Scientist: What kind of surface does the binder cover? The target is a CARD domain-containing protein from Candidatus Levybacteria, possibly just one domain of it, and the binder is an 81-residue minibinder.

Target sequence: MLKHFYSYIVETESIEIELANLDLSEKEKEHLLRLVDSNINHSVVDTILSELCEEDKKEFLKHIKNKNQEKSWKMLYSKIQNAEEKIKKAAEDVKKEILEDIRALKKAK

Starting binder: SFAFLFPFKSPRGREISEEKGEEYLEELREEFGIDFEEVDIRSEEERLRVLEALNEIAEEIGKEMRILALYLAQRLLAAAQ

The two are predicted to dock like this:
Amino acid sequence: MLKHFYSYIVETESIEIELANLDLSEKEKEHLLRLVDSNINHSVVDTILSELCEEDKKEFLKHIKNKNQEKSWKMLYSKIQNAEEKIKKAAEDVKKEILEDIRALKKAK
Amino acid sequence: SFAFLFPFKSPRGREISEEKGEEYLEELREEFGIDFEEVDIRSEEERLRVLEALNEIAEEIGKEMRILALYLAQRLLAAAQ
């Protein structure tokens, strides 16, 4: 879907599989997956910002806006303890909630 | 119908109050021209237009956008079935 600096450590194929057996057009699936990506991204960014001081927040958001993966990771590794683990957890928590919600909707039917 | 979108409470305790939901619906109407009460959910084209608008507002940073996107994904899945 959308590519982020953290995309290489987060997969969304499990969500795509759950959506594949629903009666949705390809365009509807694409929009849903963009929303999923946005939810994951916001959780990851929120987690990162909670670990940074105000000056570092501004610099980090600049790296994100410029899509500079190398500078993003370089900053995160220097400023946040266990940055990779925290980012992966933030993404996985959202994925788990989304998967549970989708599965609950399938059962209610 | 979308007439009963709010209040919303997810299985894991995330919720959007009626008041907050009304604020979001007003913003969708005023900023994006989307009125959920007038959306024909049987129309794929109208559903796609709504989904596109929701994606535009989901770029905001914060807990509420994450909750909104999960809620609307649930409603879209229900409407599509």

Colleague: A mostly helical surface that mixes leucines with charged side chains. The binder's third helix lies along the target's Lys27, Glu28, His31 and Leu35, while its fourth reaches Leu32, Ile98 and Leu105. Every structure and every change in binding here is a computed prediction, with no measurement behind it.

Scientist: The binder's Leu48, in the third helix, rests against the target's Lys27 and Glu28. What does mutating leucine 48 to methionine do?

Colleague: Predicted binding is reduced, and the starting design remains the running best. The variant cannot be placed reliably on the target, so its contacts are unknown. Perhaps flexible methionine fits the carbon stems of those charged residues less well than branched leucine.

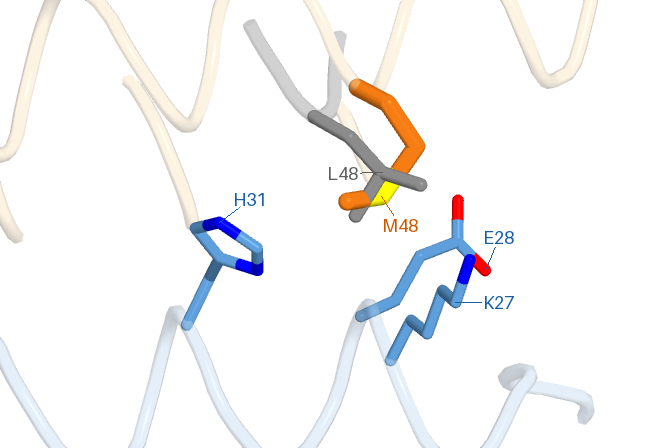
Leucine 48 to methionine beside Lys27, Glu28 and His31, with the old side chain gray, the new one orange and target residues blue. These views use one predicted model apiece and draw its polar contacts as dashes; the text follows the consensus of the predictions, so the two can differ.

Scientist: And leucine 48 to glycine, at that same contact?

Colleague: It underperforms in silico, again with no dependable docking position. Glycine has no side chain to cover the target's Lys27 and Glu28, and it tends to loosen helices. Either could contribute.

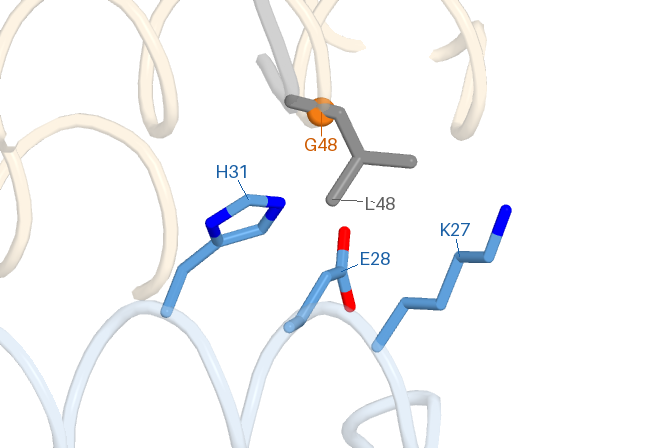
Leucine 48 to glycine, with the target's Lys27, Glu28 and His31.

Scientist: In the fourth helix, the binder's Gln74 leans on the target's Leu105. What about glutamine 74 to isoleucine?

Colleague: The modelled interface improves, making this the running best. Ile74 touches the same leucine, so the gain probably lies in the chemistry of the contact. A hydrocarbon side chain suits a leucine neighbor better than a polar amide, which is costly to shield from water.

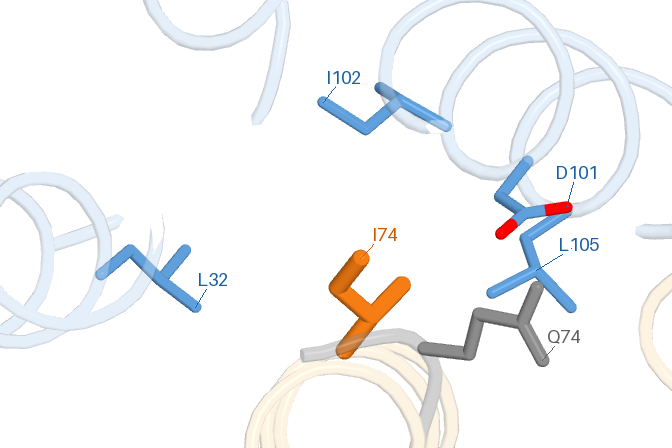
Glutamine 74 to isoleucine among the target's Leu32, Asp101, Ile102 and Leu105.

Scientist: With Ile74 in place, how does leucine 48 to alanine fare against the target's Lys27 and Glu28?

Colleague: Predicted binding is sharply reduced, and no trustworthy complex emerges. Alanine favors helices, so helix stability alone is an unlikely explanation at this position. Taken with methionine and glycine, it suggests that leucine's particular size and shape matter.

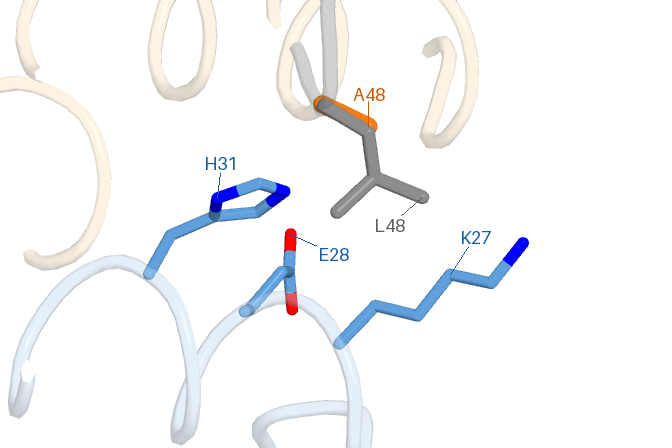
Leucine 48 to alanine near the target's Lys27, Glu28 and His31.

Scientist: The binder's Ile67, in the fourth helix, only grazes the target's Asn39. What happens with isoleucine 67 to leucine?

Colleague: That is expected to reduce affinity, so isoleucine stays. Leucine grazes Asn39 just as lightly, and the contacts don't explain the loss.

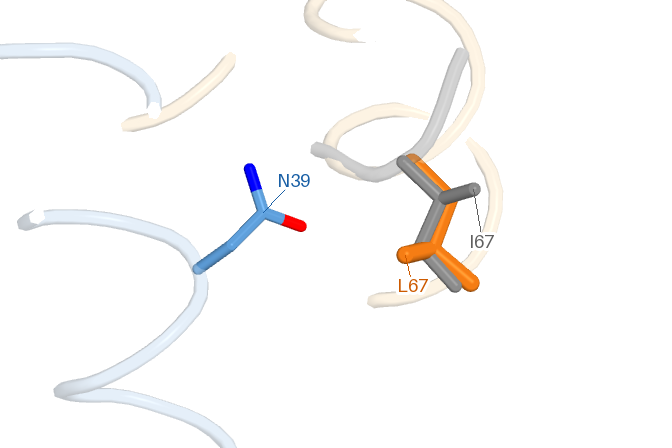
Isoleucine 67 to leucine beside the target's Asn39.

Scientist: In the third helix, the binder's Leu51 lies against the target's Glu28 and His31. What about leucine 51 to tyrosine?

Colleague: The modelled interface deteriorates. Tyrosine keeps both neighbors and adds a hydrogen bond to Glu28, while the binder's Leu77 trades the target's Glu28 for Leu22. The ring may be bulky enough to disturb nearby packing, at a cost the hydrogen bond doesn't repay.

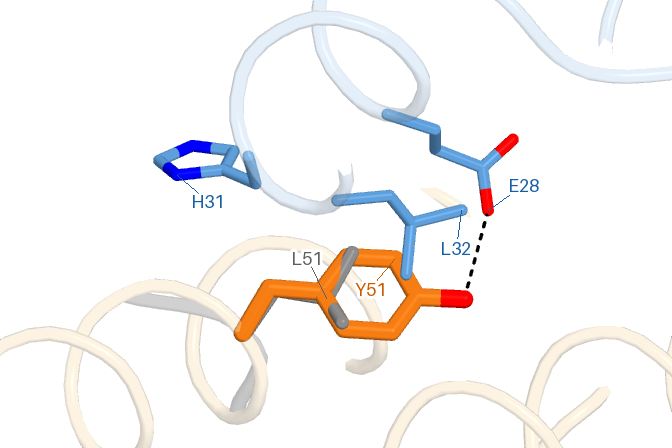
Leucine 51 to tyrosine, with the target's Glu28, His31 and Leu32.

Scientist: In the running best, Ala78 of the fourth helix has no consistent contact with the target. What does alanine 78 to isoleucine give?

Colleague: It outperforms in silico and becomes the running best. Ile78 reaches the target's Leu105, Lys106 and Lys109, and the binder's Tyr71 now meets Leu105 too. The larger side chain probably fills space that alanine leaves open, against the leucine and the nonpolar stems of the lysines.

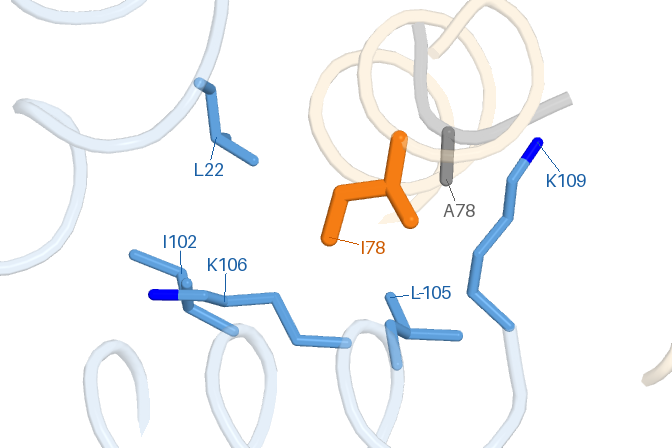
Alanine 78 to isoleucine among the target's Leu22, Ile102, Leu105, Lys106 and Lys109.

Scientist: In the same helix, the binder's Leu70 nestles among the target's Leu35, Val36, Asn39 and Ile98. What about leucine 70 to glutamine?

Colleague: Predicted binding is reduced. Glutamine keeps the hydrophobic neighbors and hydrogen-bonds to the backbone of Val36, but loses Asn39. The binder's Arg66 also loses its hydrogen bond to the target's His42. An amide seems a poor match for this largely nonpolar patch.

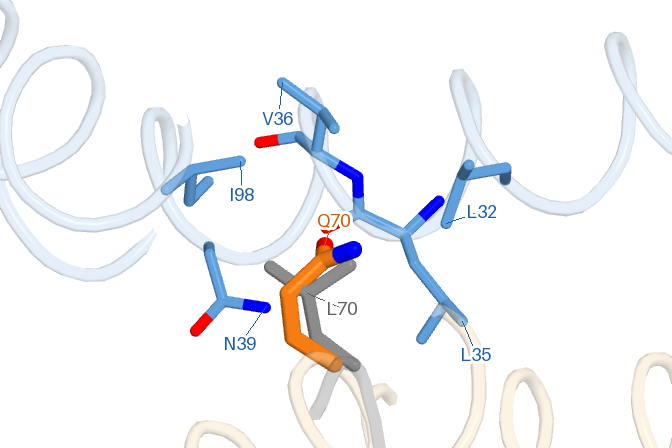
Leucine 70 to glutamine among the target's Leu32, Leu35, Val36, Asn39 and Ile98.

Scientist: The binder's Leu54, in the third helix, just brushes the target's Leu35. How does leucine 54 to methionine do?

Colleague: The variant underperforms in silico, although methionine makes fuller contact with Leu35. The contacts don't account for that, though leucine might fit better within the binder itself.

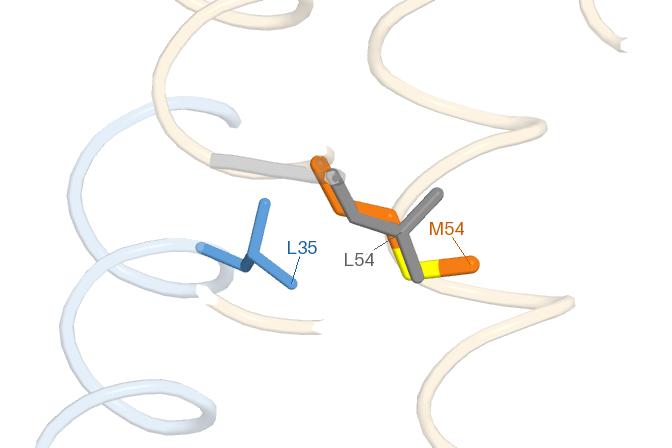
Leucine 54 to methionine next to the target's Leu35.

Scientist: Ile78 now sits against the target's Leu105, Lys106 and Lys109. What follows from isoleucine 78 to serine?

Colleague: The modelled interface deteriorates badly. Serine only skims Leu105 and misses the lysines, and the binder's Tyr71 loses Leu105. A new salt bridge from the binder's Glu52 to the target's Arg34 doesn't compensate. A small polar residue presumably leaves this patch uncovered.

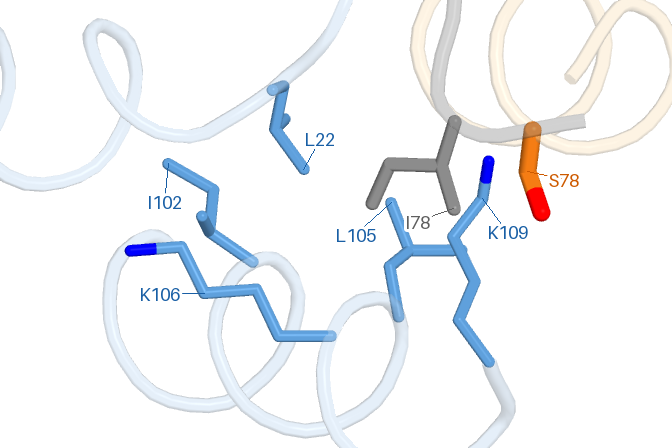
Isoleucine 78 to serine, with the target's Leu22, Ile102, Leu105, Lys106 and Lys109.

Scientist: The binder's Arg47, in the third helix, forms a salt bridge with the target's Glu28. What about arginine 47 to valine?

Colleague: That is expected to reduce affinity. Short, uncharged valine hardly reaches Glu28, and the lost charge pair is the likely cause. The binder's Ile74 picks up the target's Leu32, but arginine stays.

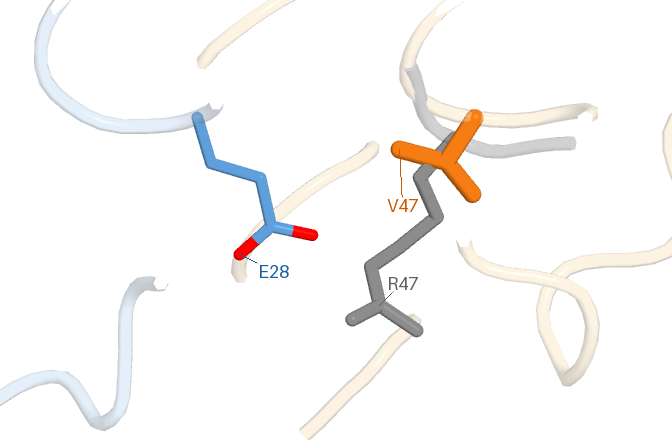
Arginine 47 to valine beside the target's Glu28.

Scientist: Nearby, the binder's Glu44 hydrogen-bonds to the target's Ser25. And glutamate 44 to glutamine?

Colleague: Predicted binding is essentially unchanged, so the running best keeps glutamate. Glutamine loses the hydrogen bond and lies only loosely against the target's Ser25 and Glu28. That bond may be worth little, or removing a negative charge near Glu28 may offset its loss.

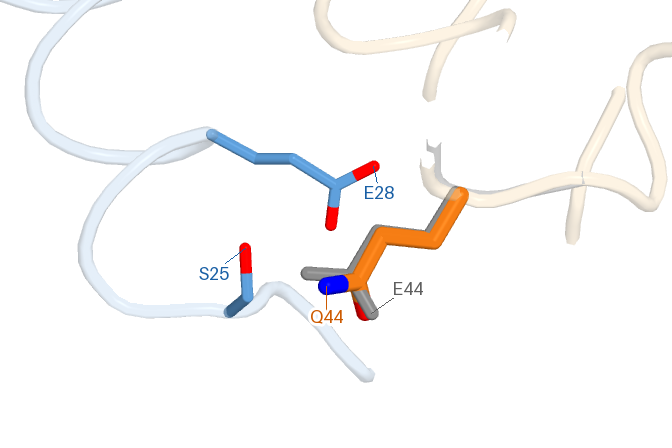
Glutamate 44 to glutamine near the target's Ser25 and Glu28.

Scientist: Back to Leu70, amid the target's Leu35, Val36, Asn39 and Ile98. What does leucine 70 to isoleucine do?

Colleague: It underperforms in silico. Isoleucine keeps the hydrophobic neighbors but, like glutamine, loses Asn39. Being nonpolar is apparently not enough here: isoleucine branches closer to the backbone and probably fills the space differently.

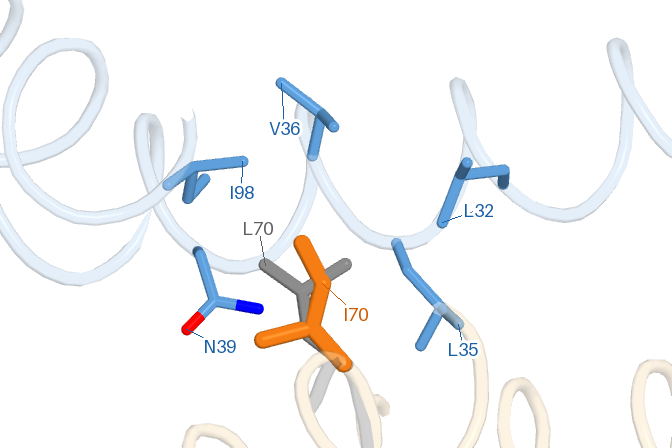
Leucine 70 to isoleucine among the target's Leu32, Leu35, Val36, Asn39 and Ile98.

Scientist: In the fourth helix, the binder's Arg66 touches and hydrogen-bonds to the target's His42, and its backbone bonds to Asn39. What about arginine 66 to valine?

Colleague: The modelled interface is about as good as before, and arginine is retained. Valine keeps the backbone bond and touches Asn39 and His42, without the hydrogen bond to the histidine. The binder's Glu52 swaps its packing against the target's His31 for a hydrogen bond and gains a salt bridge with Arg34. These changes may balance out.

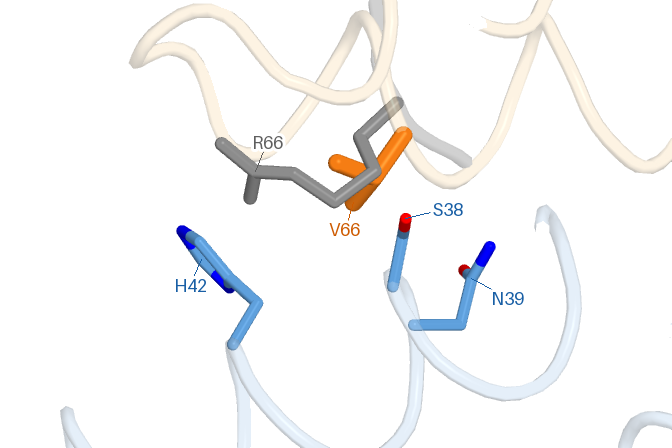
Arginine 66 to valine, with the target's Ser38, Asn39 and His42.

Scientist: Returning to Leu51, against the target's Glu28 and His31, what happens with leucine 51 to glutamate?

Colleague: Predicted binding is greatly reduced, and where the variant would sit is uncertain. It would replace a nonpolar contact with a negative charge next to Glu28, so repulsion and the cost of burying a charge are plausible causes.

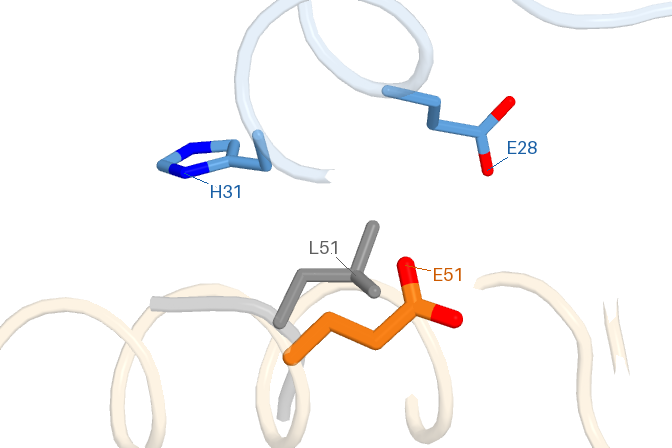
Leucine 51 to glutamate, laid onto the earlier design's pose beside the target's Glu28 and His31.

Scientist: The binder's Tyr24, in the second helix, makes no stable contact with the target. What about tyrosine 24 to phenylalanine?

Colleague: This is expected to enhance affinity considerably, and it becomes the running best. Phe24 makes no stable contact either, but the loop before the binder's first helix gains some. Its Lys9 touches the target's Ala104 and makes a backbone hydrogen bond to Asp101, while its Ser10 meets the target's Glu97. Removing the hydroxyl may let the binder's interior settle in a way that positions this loop, though that link is only an inference.

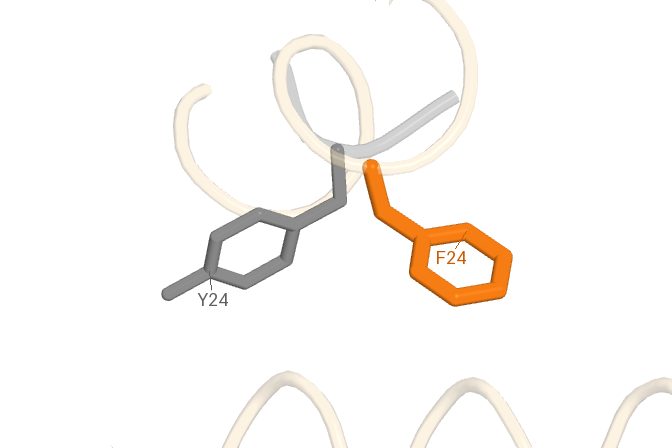
Tyrosine 24 to phenylalanine, with no target residue close enough to be drawn.

Scientist: Ile78 now touches the target's Leu22, Leu105, Lys106 and Lys109, with a backbone hydrogen bond to Lys109. How does isoleucine 78 to tyrosine fare?

Colleague: It underperforms by a wide margin in silico. Tyrosine keeps Leu22, Lys106 and the backbone bond, but no longer packs against Leu105 or Lys109. The binder's Arg66 also loses the target's Ser38, and its Gln81 loses packing with Asp23. The ring is probably too large for a space that alanine and serine underfill.

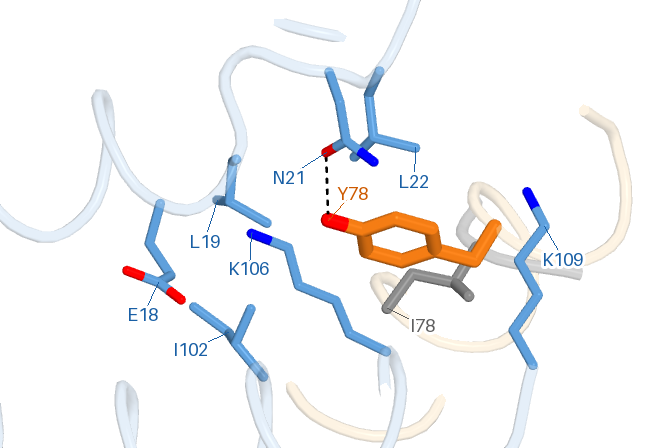
Isoleucine 78 to tyrosine among target residues including Leu22, Ile102, Lys106 and Lys109.

Scientist: At the binder's C-terminus, Gln81 touches the target's Leu22 and Asp23 and hydrogen-bonds to the backbone of Asp23. What about glutamine 81 to isoleucine?

Colleague: The modelled interface deteriorates markedly. Isoleucine keeps only Leu22, and the binder's Arg75 loses the target's Leu105. The amide probably secures the binder's end to this target loop through a hydrogen bond that a hydrocarbon side chain cannot make.

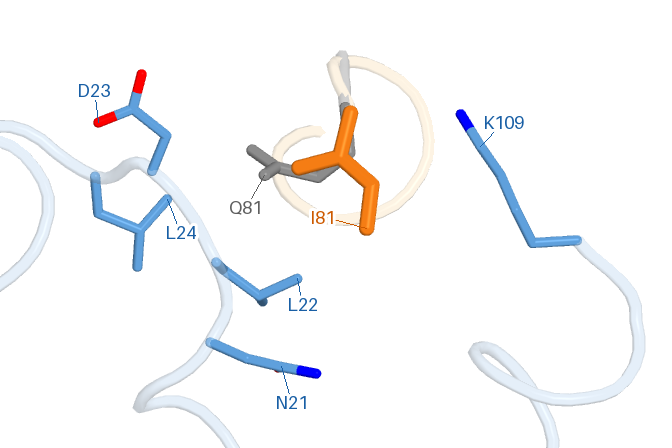
Glutamine 81 to isoleucine by the target's Asn21, Leu22, Asp23, Leu24 and Lys109.

Scientist: Which design comes out best overall?

Colleague: The one carrying glutamine 74 to isoleucine, alanine 78 to isoleucine and tyrosine 24 to phenylalanine. It far outperforms the start in silico, and its interface is predicted with confidence.

Final binder: SFAFLFPFKSPRGREISEEKGEEFLEELREEFGIDFEEVDIRSEEERLRVLEALNEIAEEIGKEMRILALYLAIRLLIAAQ

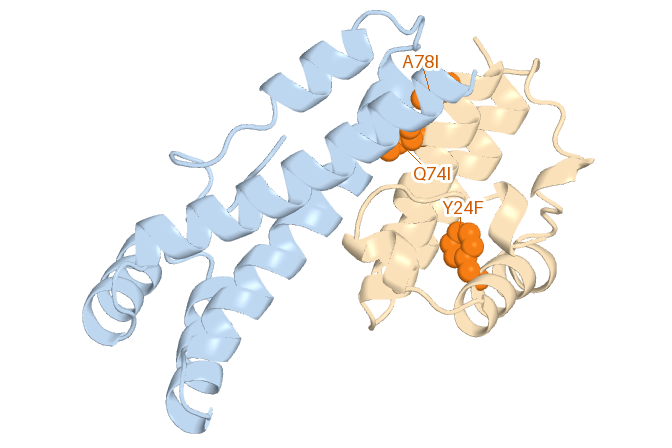
The whole final complex, with the target pale blue, the binder pale orange and the side chains that differ from the start as orange spheres.

Scientist: So what does this target want from a binder?

Colleague: The predictions favor nonpolar side chains of the right shape along the binder's third and fourth helices. That means isoleucines at 74 and 78 around the target's Leu105, leucine at 70 against its Leu35, Val36 and Ile98, and leucines at 48 and 51 over the stretch from its Lys27 to His31.

They also favor particular polar partners: the binder's Arg47 for the target's Glu28, and its Gln81 for the backbone of Asp23. Phenylalanine at binder position 24 is preferred, apparently for an indirect effect on contacts with the target's Glu97, Asp101 and Ala104. Binder positions 44 and 66 each tolerate the substitution tried.

The predictions argue against shrinking the side chain at binder position 48 or 78, putting tyrosine at 51 or 78, making 70 polar, or placing an acid at 51 beside the target's Glu28. Even conservative swaps at 48, 54, 67 and 70 are disfavored, and an added contact or hydrogen bond does not by itself improve predicted binding.